Shaping a nanobody interface against a Bacillota DNA-binding protein

The target, a DNA-binding protein from Bacillota or possibly one domain of it: MMMEMELSVQKAKENNIDIEECYKKVDDFFRKHGVKKIGKGIYKGNKKDFDTFMKAQWDLPTTAWFLKIVDNWYFRYEGDTIEYREDALKSYYEVEARYADFVW

The starting binder, a nanobody (VHH): QVQLVESGGGLVQPGGSLRLSCAASGFKSVFARVNWVRQPPGKGLEWVSGIRLLDGGTTYADSVEGRFTIIRDNDKKMVYLQMTSLKTEDTAVYYCARENEDSDDIDERELIVEGQGTQVTVSS

The predicted pose of the binder on its target:
């Protein structure tokens, strides 16, 4: 399993957000749960880490900063190739649009 | 504005069952979560359970897992806490709570209580 996250320096500047602190928060989350960082904003785990990756996918868009400054966000699950990796931003906005009328 | 209104508390015997209700509305996102927290007599708030409103994904504190079930009803905009095998230590005021949308962290989000809570008393 792998998550790839690219945050925008320009958007962080425009929003007065400390981009390095944002990366650190995500780094600390995956480290706390035993998932290895393999590059800046890139985290790799195995099948046992599925719940950790699902928590990140659900929780990141609800932070005060993520949707404001994220440029690219991908998940690759076991059996997925680079061509079929999940574009998690696209998925997020499609779900939001599809279910807008069901906001409580 | 988010509104959270608790009901369904009462007096039950140890080993009994009770179902709490939370009327919930005014969220801005389909990705909202609702949580149950409780305040035992003379103690601080303790997180009990949480549910994602969109897909029904649930989480539980170790102390209640296997005994309590959090449930959502999208049509009625209600969240329930079905409690079974109640113990005297479950005695508390129970609140439903929302997450602080201004959190900078993806772990251990601040919970916000909006309602007055509902009293659960477990006594022989």
């Amino acid at each position: 399993m792998m998550m790839e996250m690219e945050l925008s320096v320009q958007k962080a500047k425009e929003n007065n957000i400390d981009i390095e602190e944002c990366y650190k928060k995500v780094d600390d989350f995956f480290r706390k749960h035993g998932v290895k960082k393999i590059g800046k904003g890139i985290y790799k785990g195995n099948k046992k880490d599925f719940d950790t990756f699902m928590k990140a996918q659900w929780d990141l868009p609800t932070t005060a900063w993520f949707l404001k400054i994220v440029d690219n966000w991908y998940f690759r699950y076991e059996g997925d190739t680079i061509e079929y990796r999940e574009d998690a931003l696209k998925s997020y906005y499609e779900v939001e649009a599809r279910y807008a009328d069901f906001v409580w | 504005q988010v509104q959270l209104v608790e009901s369904g508390g009462g007096l039950v015997q140890p080993g009994g069952s009770l179902r709490l209700s939370c009327a919930a509305s005014g969220f801005k996102s389909v990705f909202a979560r609702v949580n149950w927290v409780r305040q035992p007599p003379g103690k601080g708030l303790e997180w009990v359970s949480g549910i994602r409103l969109l897909d029904g994904g649930t989480t539980y504190a170790d102390s209640v897992e296997g005994r309590f079930t959090i449930i959502r009803d999208n049509d009625k905009k209600m969240v329930y806490l079905q409690m079974t095998s109640l113990k005297t230590e479950d005695t508390a005021v129970y609140y439903c709570a929302r997450e602080n949308e201004d959190s900078d962290d993806i772990d251990e989000r601040e919970l916000i209580v909006e309602g007055q809570g509902t009293q659960v008393t477990v006594s022989s």

The site was mostly helical. On one side, target W58, Y92, V95 and Y99 offered a largely aromatic surface, and target W104, at the end of the chain, nestled among several binder side chains. On the other, the binder's third variable loop met the hydrophobic target residues F29 and L60, the positively charged target K25 and K32, and a target loop containing A64 and W65.

All structures and binding outcomes here were computed, and none was measured. Numbering runs sequentially along each chain and follows no antibody scheme. Residues belong to the binder unless marked as the target's, and each mutant was built on, and compared with, the best design so far.

Mutant 1. R52F+L53V gave a predicted loss. R52 had rested against target W58 and L53 against target W104, but the mutant could not be placed reliably on the target. Phenylalanine removed a charge and valine shortened a hydrophobic side chain, so either could have disturbed the fit around these tryptophans.

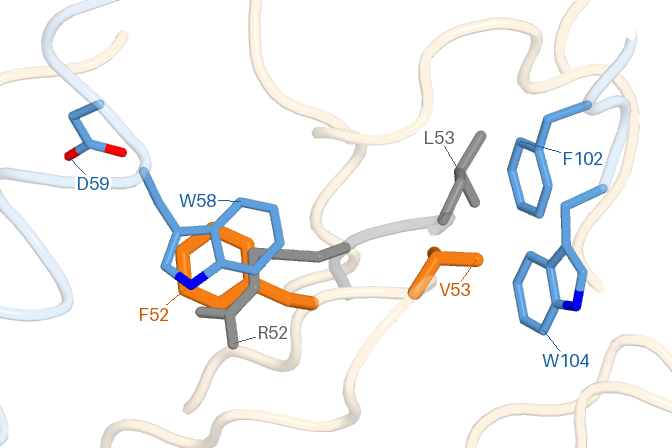
R52F and L53V, with old side chains in gray, new ones in orange, and target W58, D59, F102 and W104 in blue. In every panel, a dashed line is a polar contact in that particular model; a bond that most other predictions lack is treated as absent in the text.

Mutant 2. V30I+E108Y left predicted binding about the same and was not kept. Position 30 exchanged target Y99 and V103 for target V95, E96 and F102, while tyrosine gave up the salt bridge from E108 to target K32. F31 also reached target P61 and T62. The changes may have offset one another, or that salt bridge may have contributed little.

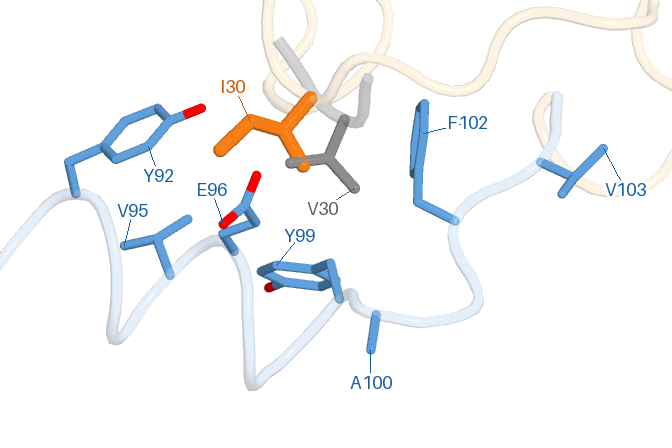
V30I among target V95, E96, Y99, F102 and V103.

Mutant 3. G57S+R109P was computed to be unfavorable. G57 had no lasting target contact, whereas R109 had hydrogen-bonded to target T62, including its backbone. No dependable complex emerged. Proline cannot replace arginine's hydrogen bonds and restricts loop shape, which made it the likelier cause, although the pair did not isolate it.

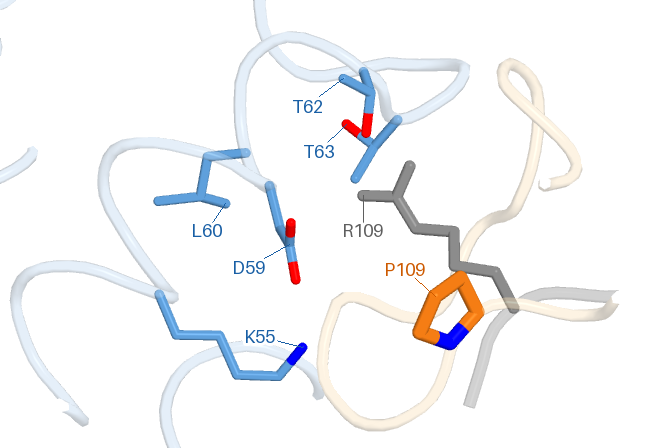
R109P near target D59, L60, T62 and T63.

Mutant 4. L54I+D104M brought a large predicted gain and became the best design so far. I54 retained leucine's contacts with target W58 and Y99. M104 surrendered aspartate's salt bridge to target K25 but still lay against that lysine, kept the backbone hydrogen bond to target W65, and added packing against the tryptophan. Neighboring D105 took over the salt bridge. The loop thus seemed to gain hydrophobic contact without sacrificing a charge pair, though I54 may also have helped.

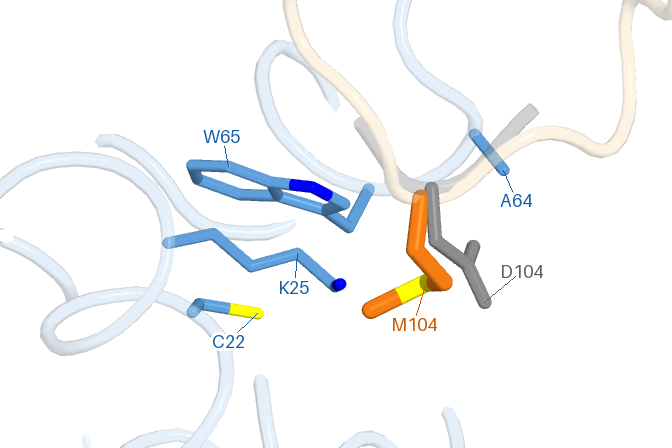
D104M beside target C22, K25, A64 and W65.

Mutant 5. With F27W+D102R, the binder was predicted to bind far more weakly. F27 had held target W104 through packing and a backbone hydrogen bond, while D102 had only grazed target A64. The mutant's position was uncertain, leaving both the larger ring and the charge reversal as possible causes.

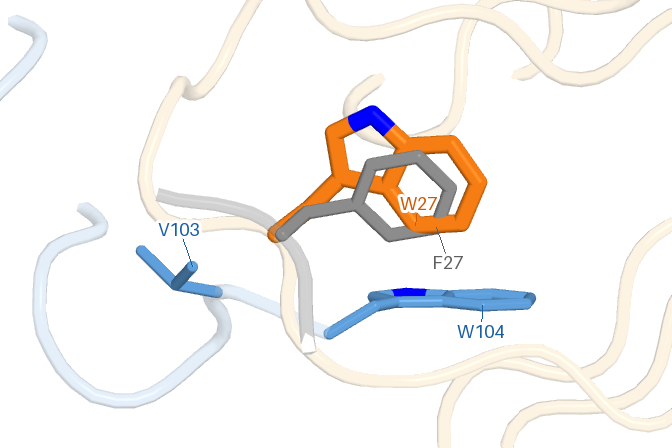
F27W laid onto the earlier design's pose, with target V103 and W104.

Mutant 6. F27W+G56D produced a predicted loss. W27 preserved both of phenylalanine's interactions with target W104, and position 56 had no steady partner before or after. N74 gained a backbone hydrogen bond to target W104, while K77 lost one to the backbone of target V103. These contacts did not clearly explain the loss, but its smaller size suggested that D102R had added to the damage in mutant 5.

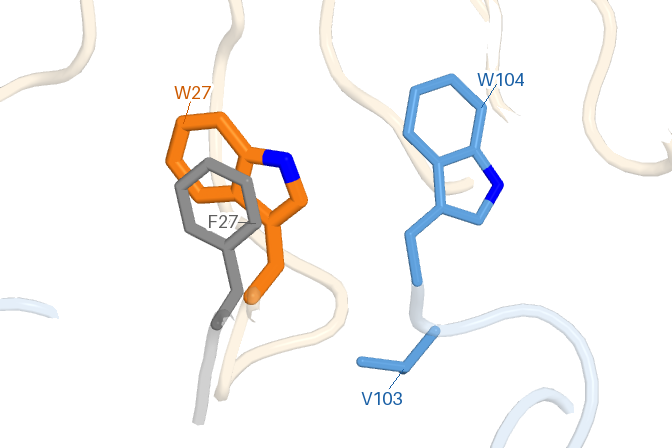
F27W next to target V103 and W104.

Mutant 7. V34M+D107E was computed to be roughly neutral and was not carried forward. Position 34 stayed out of the interface. E107 kept aspartate's contacts with target F29 and K55 and its salt bridge to target K32, and its longer side chain added a hydrogen bond to target H33. K77 again lost its bond to target V103, perhaps cancelling any benefit.

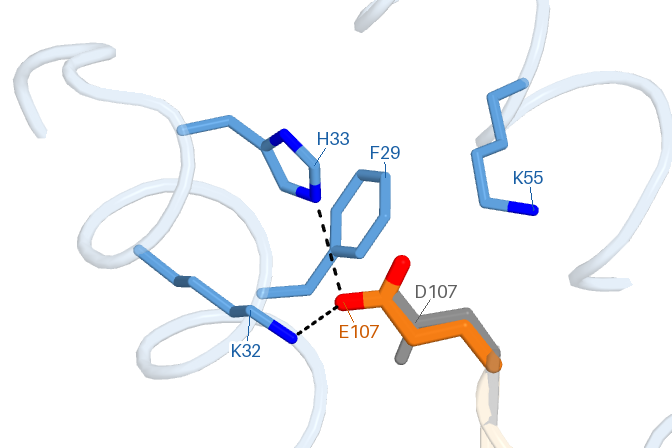
D107E with target F29, K32, H33 and K55.

Mutant 8. F27W+D102R+D107E led to a large predicted loss. The original residues had touched target W104, A64 (lightly), and F29, K32 and K55, respectively, but no trustworthy arrangement replaced those contacts. This was mutant 5 with D107E added, and the glutamate did not rescue it.

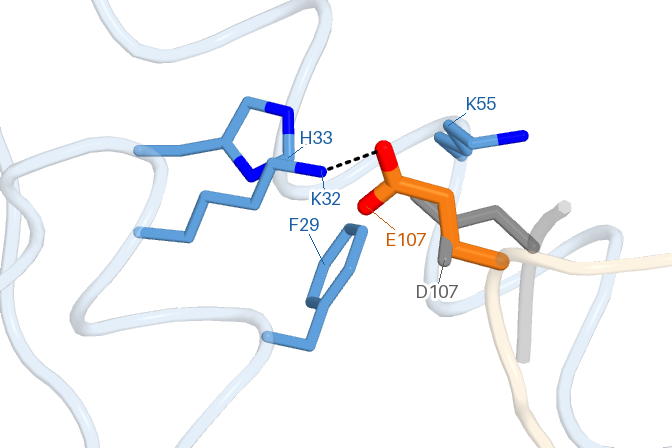
D107E and the surrounding target F29, K32, H33 and K55.

Mutant 9. G57S+D107E+E108N was predicted to bind more tightly, and all three mutations were kept. E107 again reached target H33 while bridging to target K32. N108 only brushed that lysine, losing glutamate's salt bridge, and S57, like glycine, had no stable target contact. As in mutant 2, the charge at 108 seemed dispensable, and removing it may have eased repulsion within an acidic loop. No single mutation could be credited.

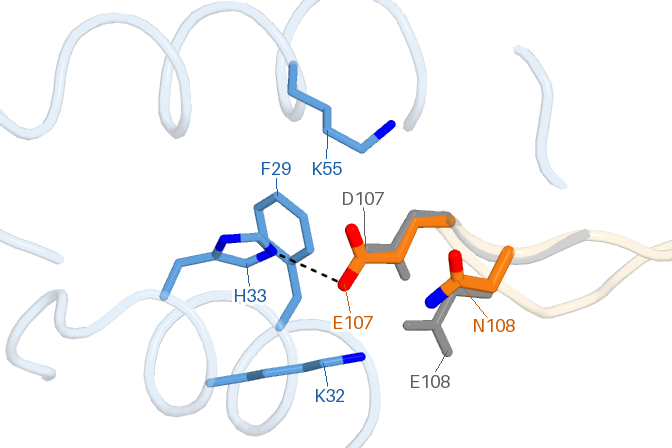
D107E and E108N near target F29, K32, H33 and K55.

Mutant 10. For S29F+I54L, the computed effect was unfavorable. Serine had skimmed target V103, whereas F29 settled against target F102 and W104. L54 met the same target W58 and Y99 as isoleucine. However, V30 lost target V103, and F31 lost target W58 and V95. The new ring may have displaced more useful packing, though the return to leucine could also have mattered.

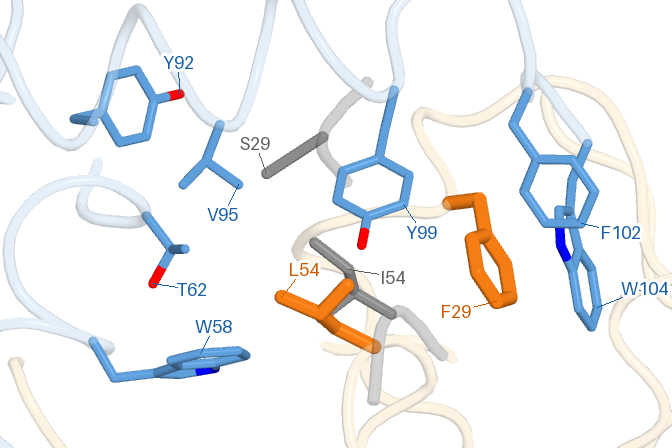
I54L and S29F among target W58, V95, Y99, F102 and W104.

Mutant 11. R52H+E107D was predicted to bind more weakly. Histidine still lay against target W58, as arginine had, and D107 retained the salt bridge to target K32 but lost the hydrogen bond to target H33. The shorter acid was a plausible cause, but the opposite swap had brought no net gain in mutant 7, so losing arginine's length and charge may have counted too.

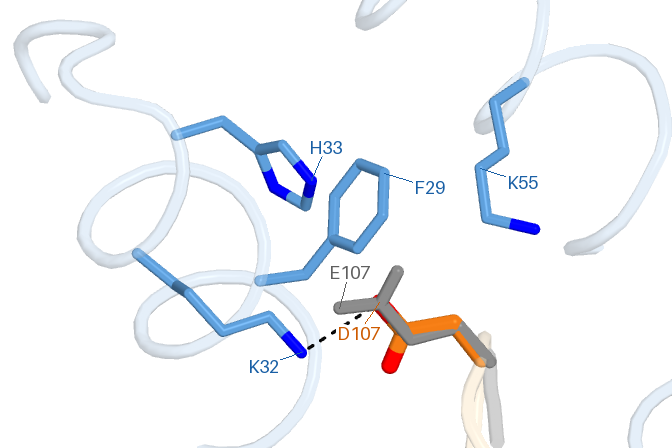
E107D beside target F29, K32, H33 and K55.

Mutant 12. F31Y+E107Q was computed to be strongly unfavorable. F31 had sat among target W58, Y92 and V95, and E107 had paired with target K32 and H33. No reliable binding mode was found. Tyrosine brought a hydroxyl to a hydrophobic patch and glutamine removed the charge needed for a salt bridge, so either modest change could have been costly.

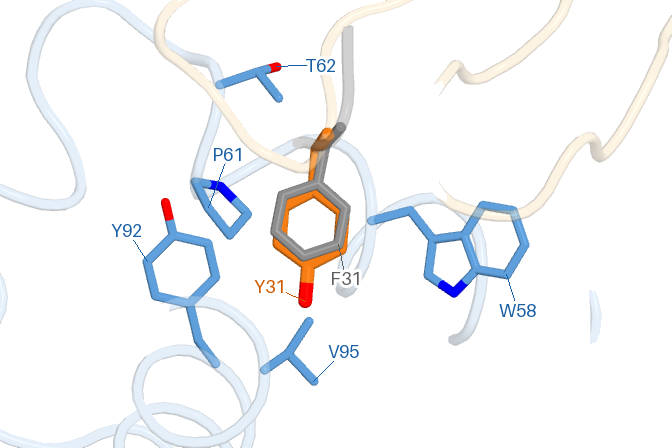
F31Y with target W58, P61, T62, Y92 and V95.

Mutant 13. F27V+F31I resulted in a large predicted loss. V27 made a backbone hydrogen bond to target W104 but lacked phenylalanine's packing there. I31 kept target W58 and Y92 and exchanged target V95 for P61 and T62. Although the interface persisted, smaller branched side chains probably replaced the broad aromatic surface poorly at one or both positions.

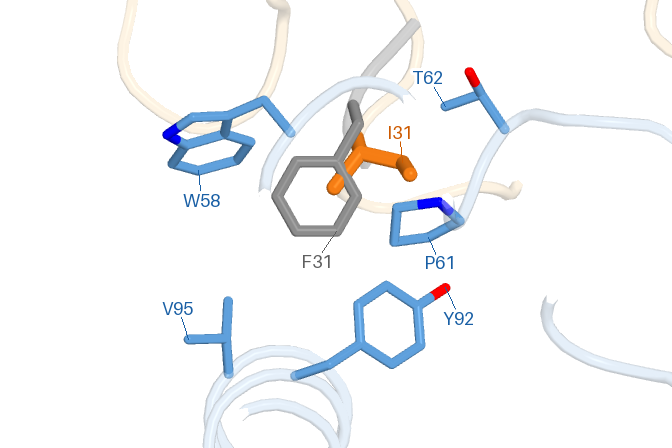
F31I amid target W58, P61, T62, Y92 and V95.

Mutant 14. A32S+D55P yielded a predicted gain and became the best design so far. P55 rested against target W58, which aspartate had scarcely reached, and S32 made a glancing contact with target T62 that alanine had lacked. Nearby, S29 gained target T62 and V30 moved from target Y99 to E96, while I54 lost target W58 and R72 lost target W104. Proline's nonpolar ring suits a tryptophan face and may have steadied the loop, but its effect could not be separated from serine's.

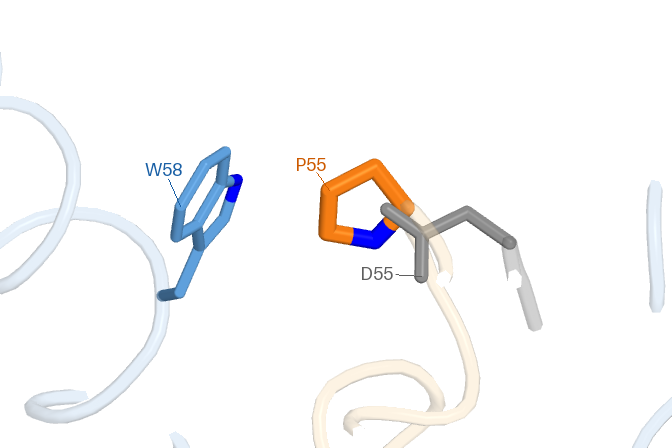
D55P alongside target W58.

Mutant 15. Combining F27Y+S103Y+E107M gave a large predicted loss. F27 had contacted target W104, S103 had bonded backbone to backbone with target A64, and E107 by now bridged to both target K32 and K55 while bonding to target H33. The modelled complex was too uncertain to interpret. Methionine could not supply glutamate's polar interactions, though either tyrosine may also have hurt.

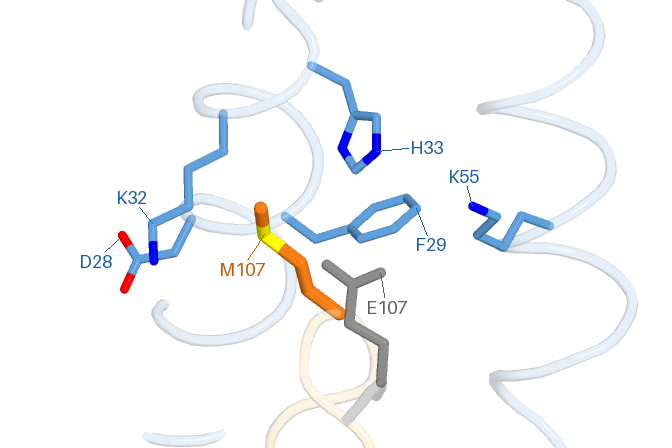
E107M near target D28, F29, K32, H33 and K55.

Mutant 16. R33H+R109A was predicted to bind much more weakly. R33 had formed a salt bridge with target D59, despite lying near the like charge of target K55. R109 had hydrogen-bonded to target T62 and the backbone of target D59, and lain along target T62 and T63. Neither replacement held a steady contact, and E107 lost its bridge to target K55. Arginine's reach and hydrogen bonding probably mattered at one or both positions.

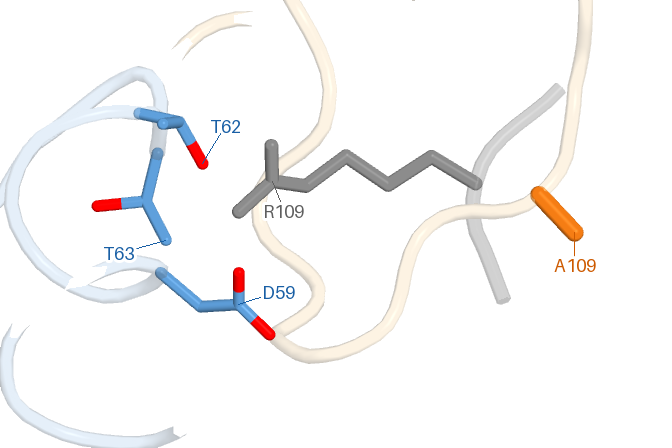
R109A with target D59, T62 and T63.

Mutant 17. The computed effect of K28E+S29F+I106P was highly unfavorable. K28 had lightly touched target Y92, S29 had met target T62, and I106 had fitted among target K25, V26, F29 and L60. The mutant had no convincing placement. Proline may have emptied that hydrophobic patch or bent the loop, but the charge reversal and S29F, also present in mutant 10, remained suspects.

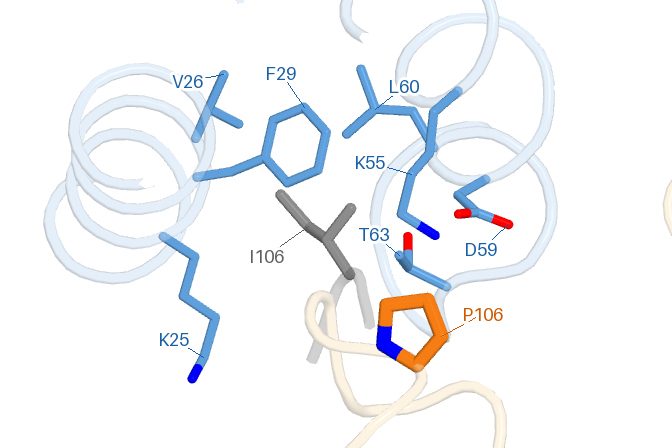
I106P laid onto the earlier design's pose, near target K25, V26, F29 and L60.

Mutant 18. G26V+S103F+I106L gave a large predicted loss. Position 26 still only grazed target W104, and F103 preserved the backbone bond to target A64. L106 kept target F29 and L60 but traded target K25 and V26 for D59. V79 also lost target W104, and E107 its bridge to target K55. Isoleucine's branching may have fitted better, although added bulk at 26 or 103 could equally have strained the binder.

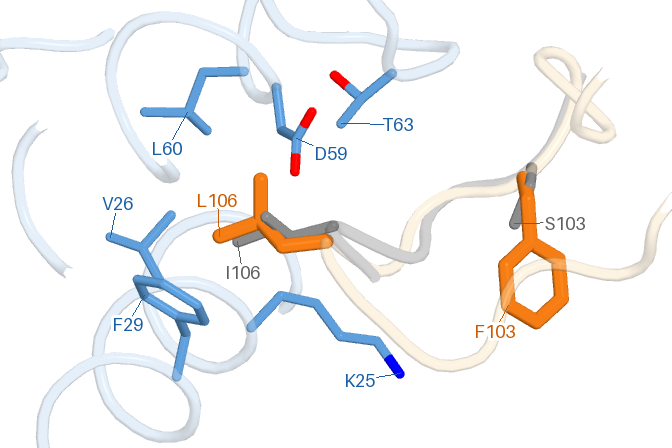
I106L and S103F among target K25, V26, F29, D59, L60 and T63.

The best design overall was mutant 14, which carried A32S+L54I+D55P+G57S+D104M+D107E+E108N and was predicted to bind far more tightly than the start, with a confidently modelled interface.

Its sequence: QVQLVESGGGLVQPGGSLRLSCAASGFKSVFSRVNWVRQPPGKGLEWVSGIRLIPGSTTYADSVEGRFTIIRDNDKKMVYLQMTSLKTEDTAVYYCARENEDSMDIENRELIVEGQGTQVTVSS

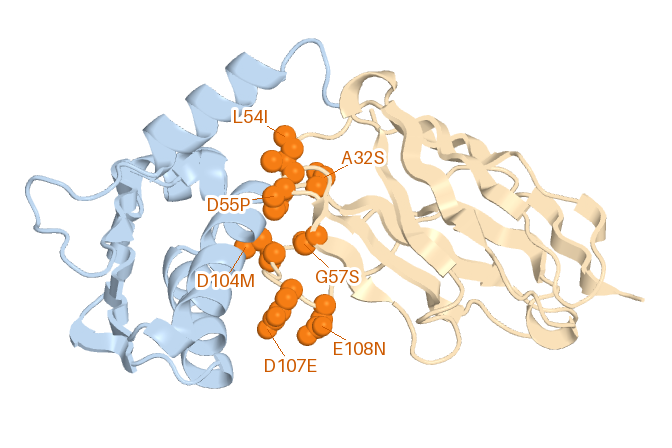
The whole final complex, with the target in pale blue, the binder in pale orange, and side chains that differ from the start as orange spheres.

Taken together, the predictions favored close hydrophobic packing on both sides of the site. On the aromatic side, that meant phenylalanine at 27 against target W104, supported by L53, N74, K77 and V79, and phenylalanine at 31 among target W58, P61, Y92 and V95. The compact, nonpolar I54 and P55 covered target Y99 and W58. On the other side, a flexible methionine at 104 lay against target K25 and W65, and isoleucine at 106 fitted target V26, F29 and L60, with backbone hydrogen bonds from 103 and 104 securing the loop.

They also favored well-placed charges: aspartate at 105 for target K25, glutamate at 107 for target K32, H33 and K55, and arginines at 33, 52 and 109 around target D59. Position 108 needed no charge.

Because mutations always came in groups, the cautions remained inferences. The predictions argued against resizing or hydroxylating the rings at 27 and 31, removing those arginines or the charge at 107, and replacing I106. Designs with phenylalanine at 29, arginine at 102 or an aromatic residue at 103 also fared poorly. Proline appeared to suit position 55, where it added packing, but not 106 or 109, where it replaced a well-connected side chain.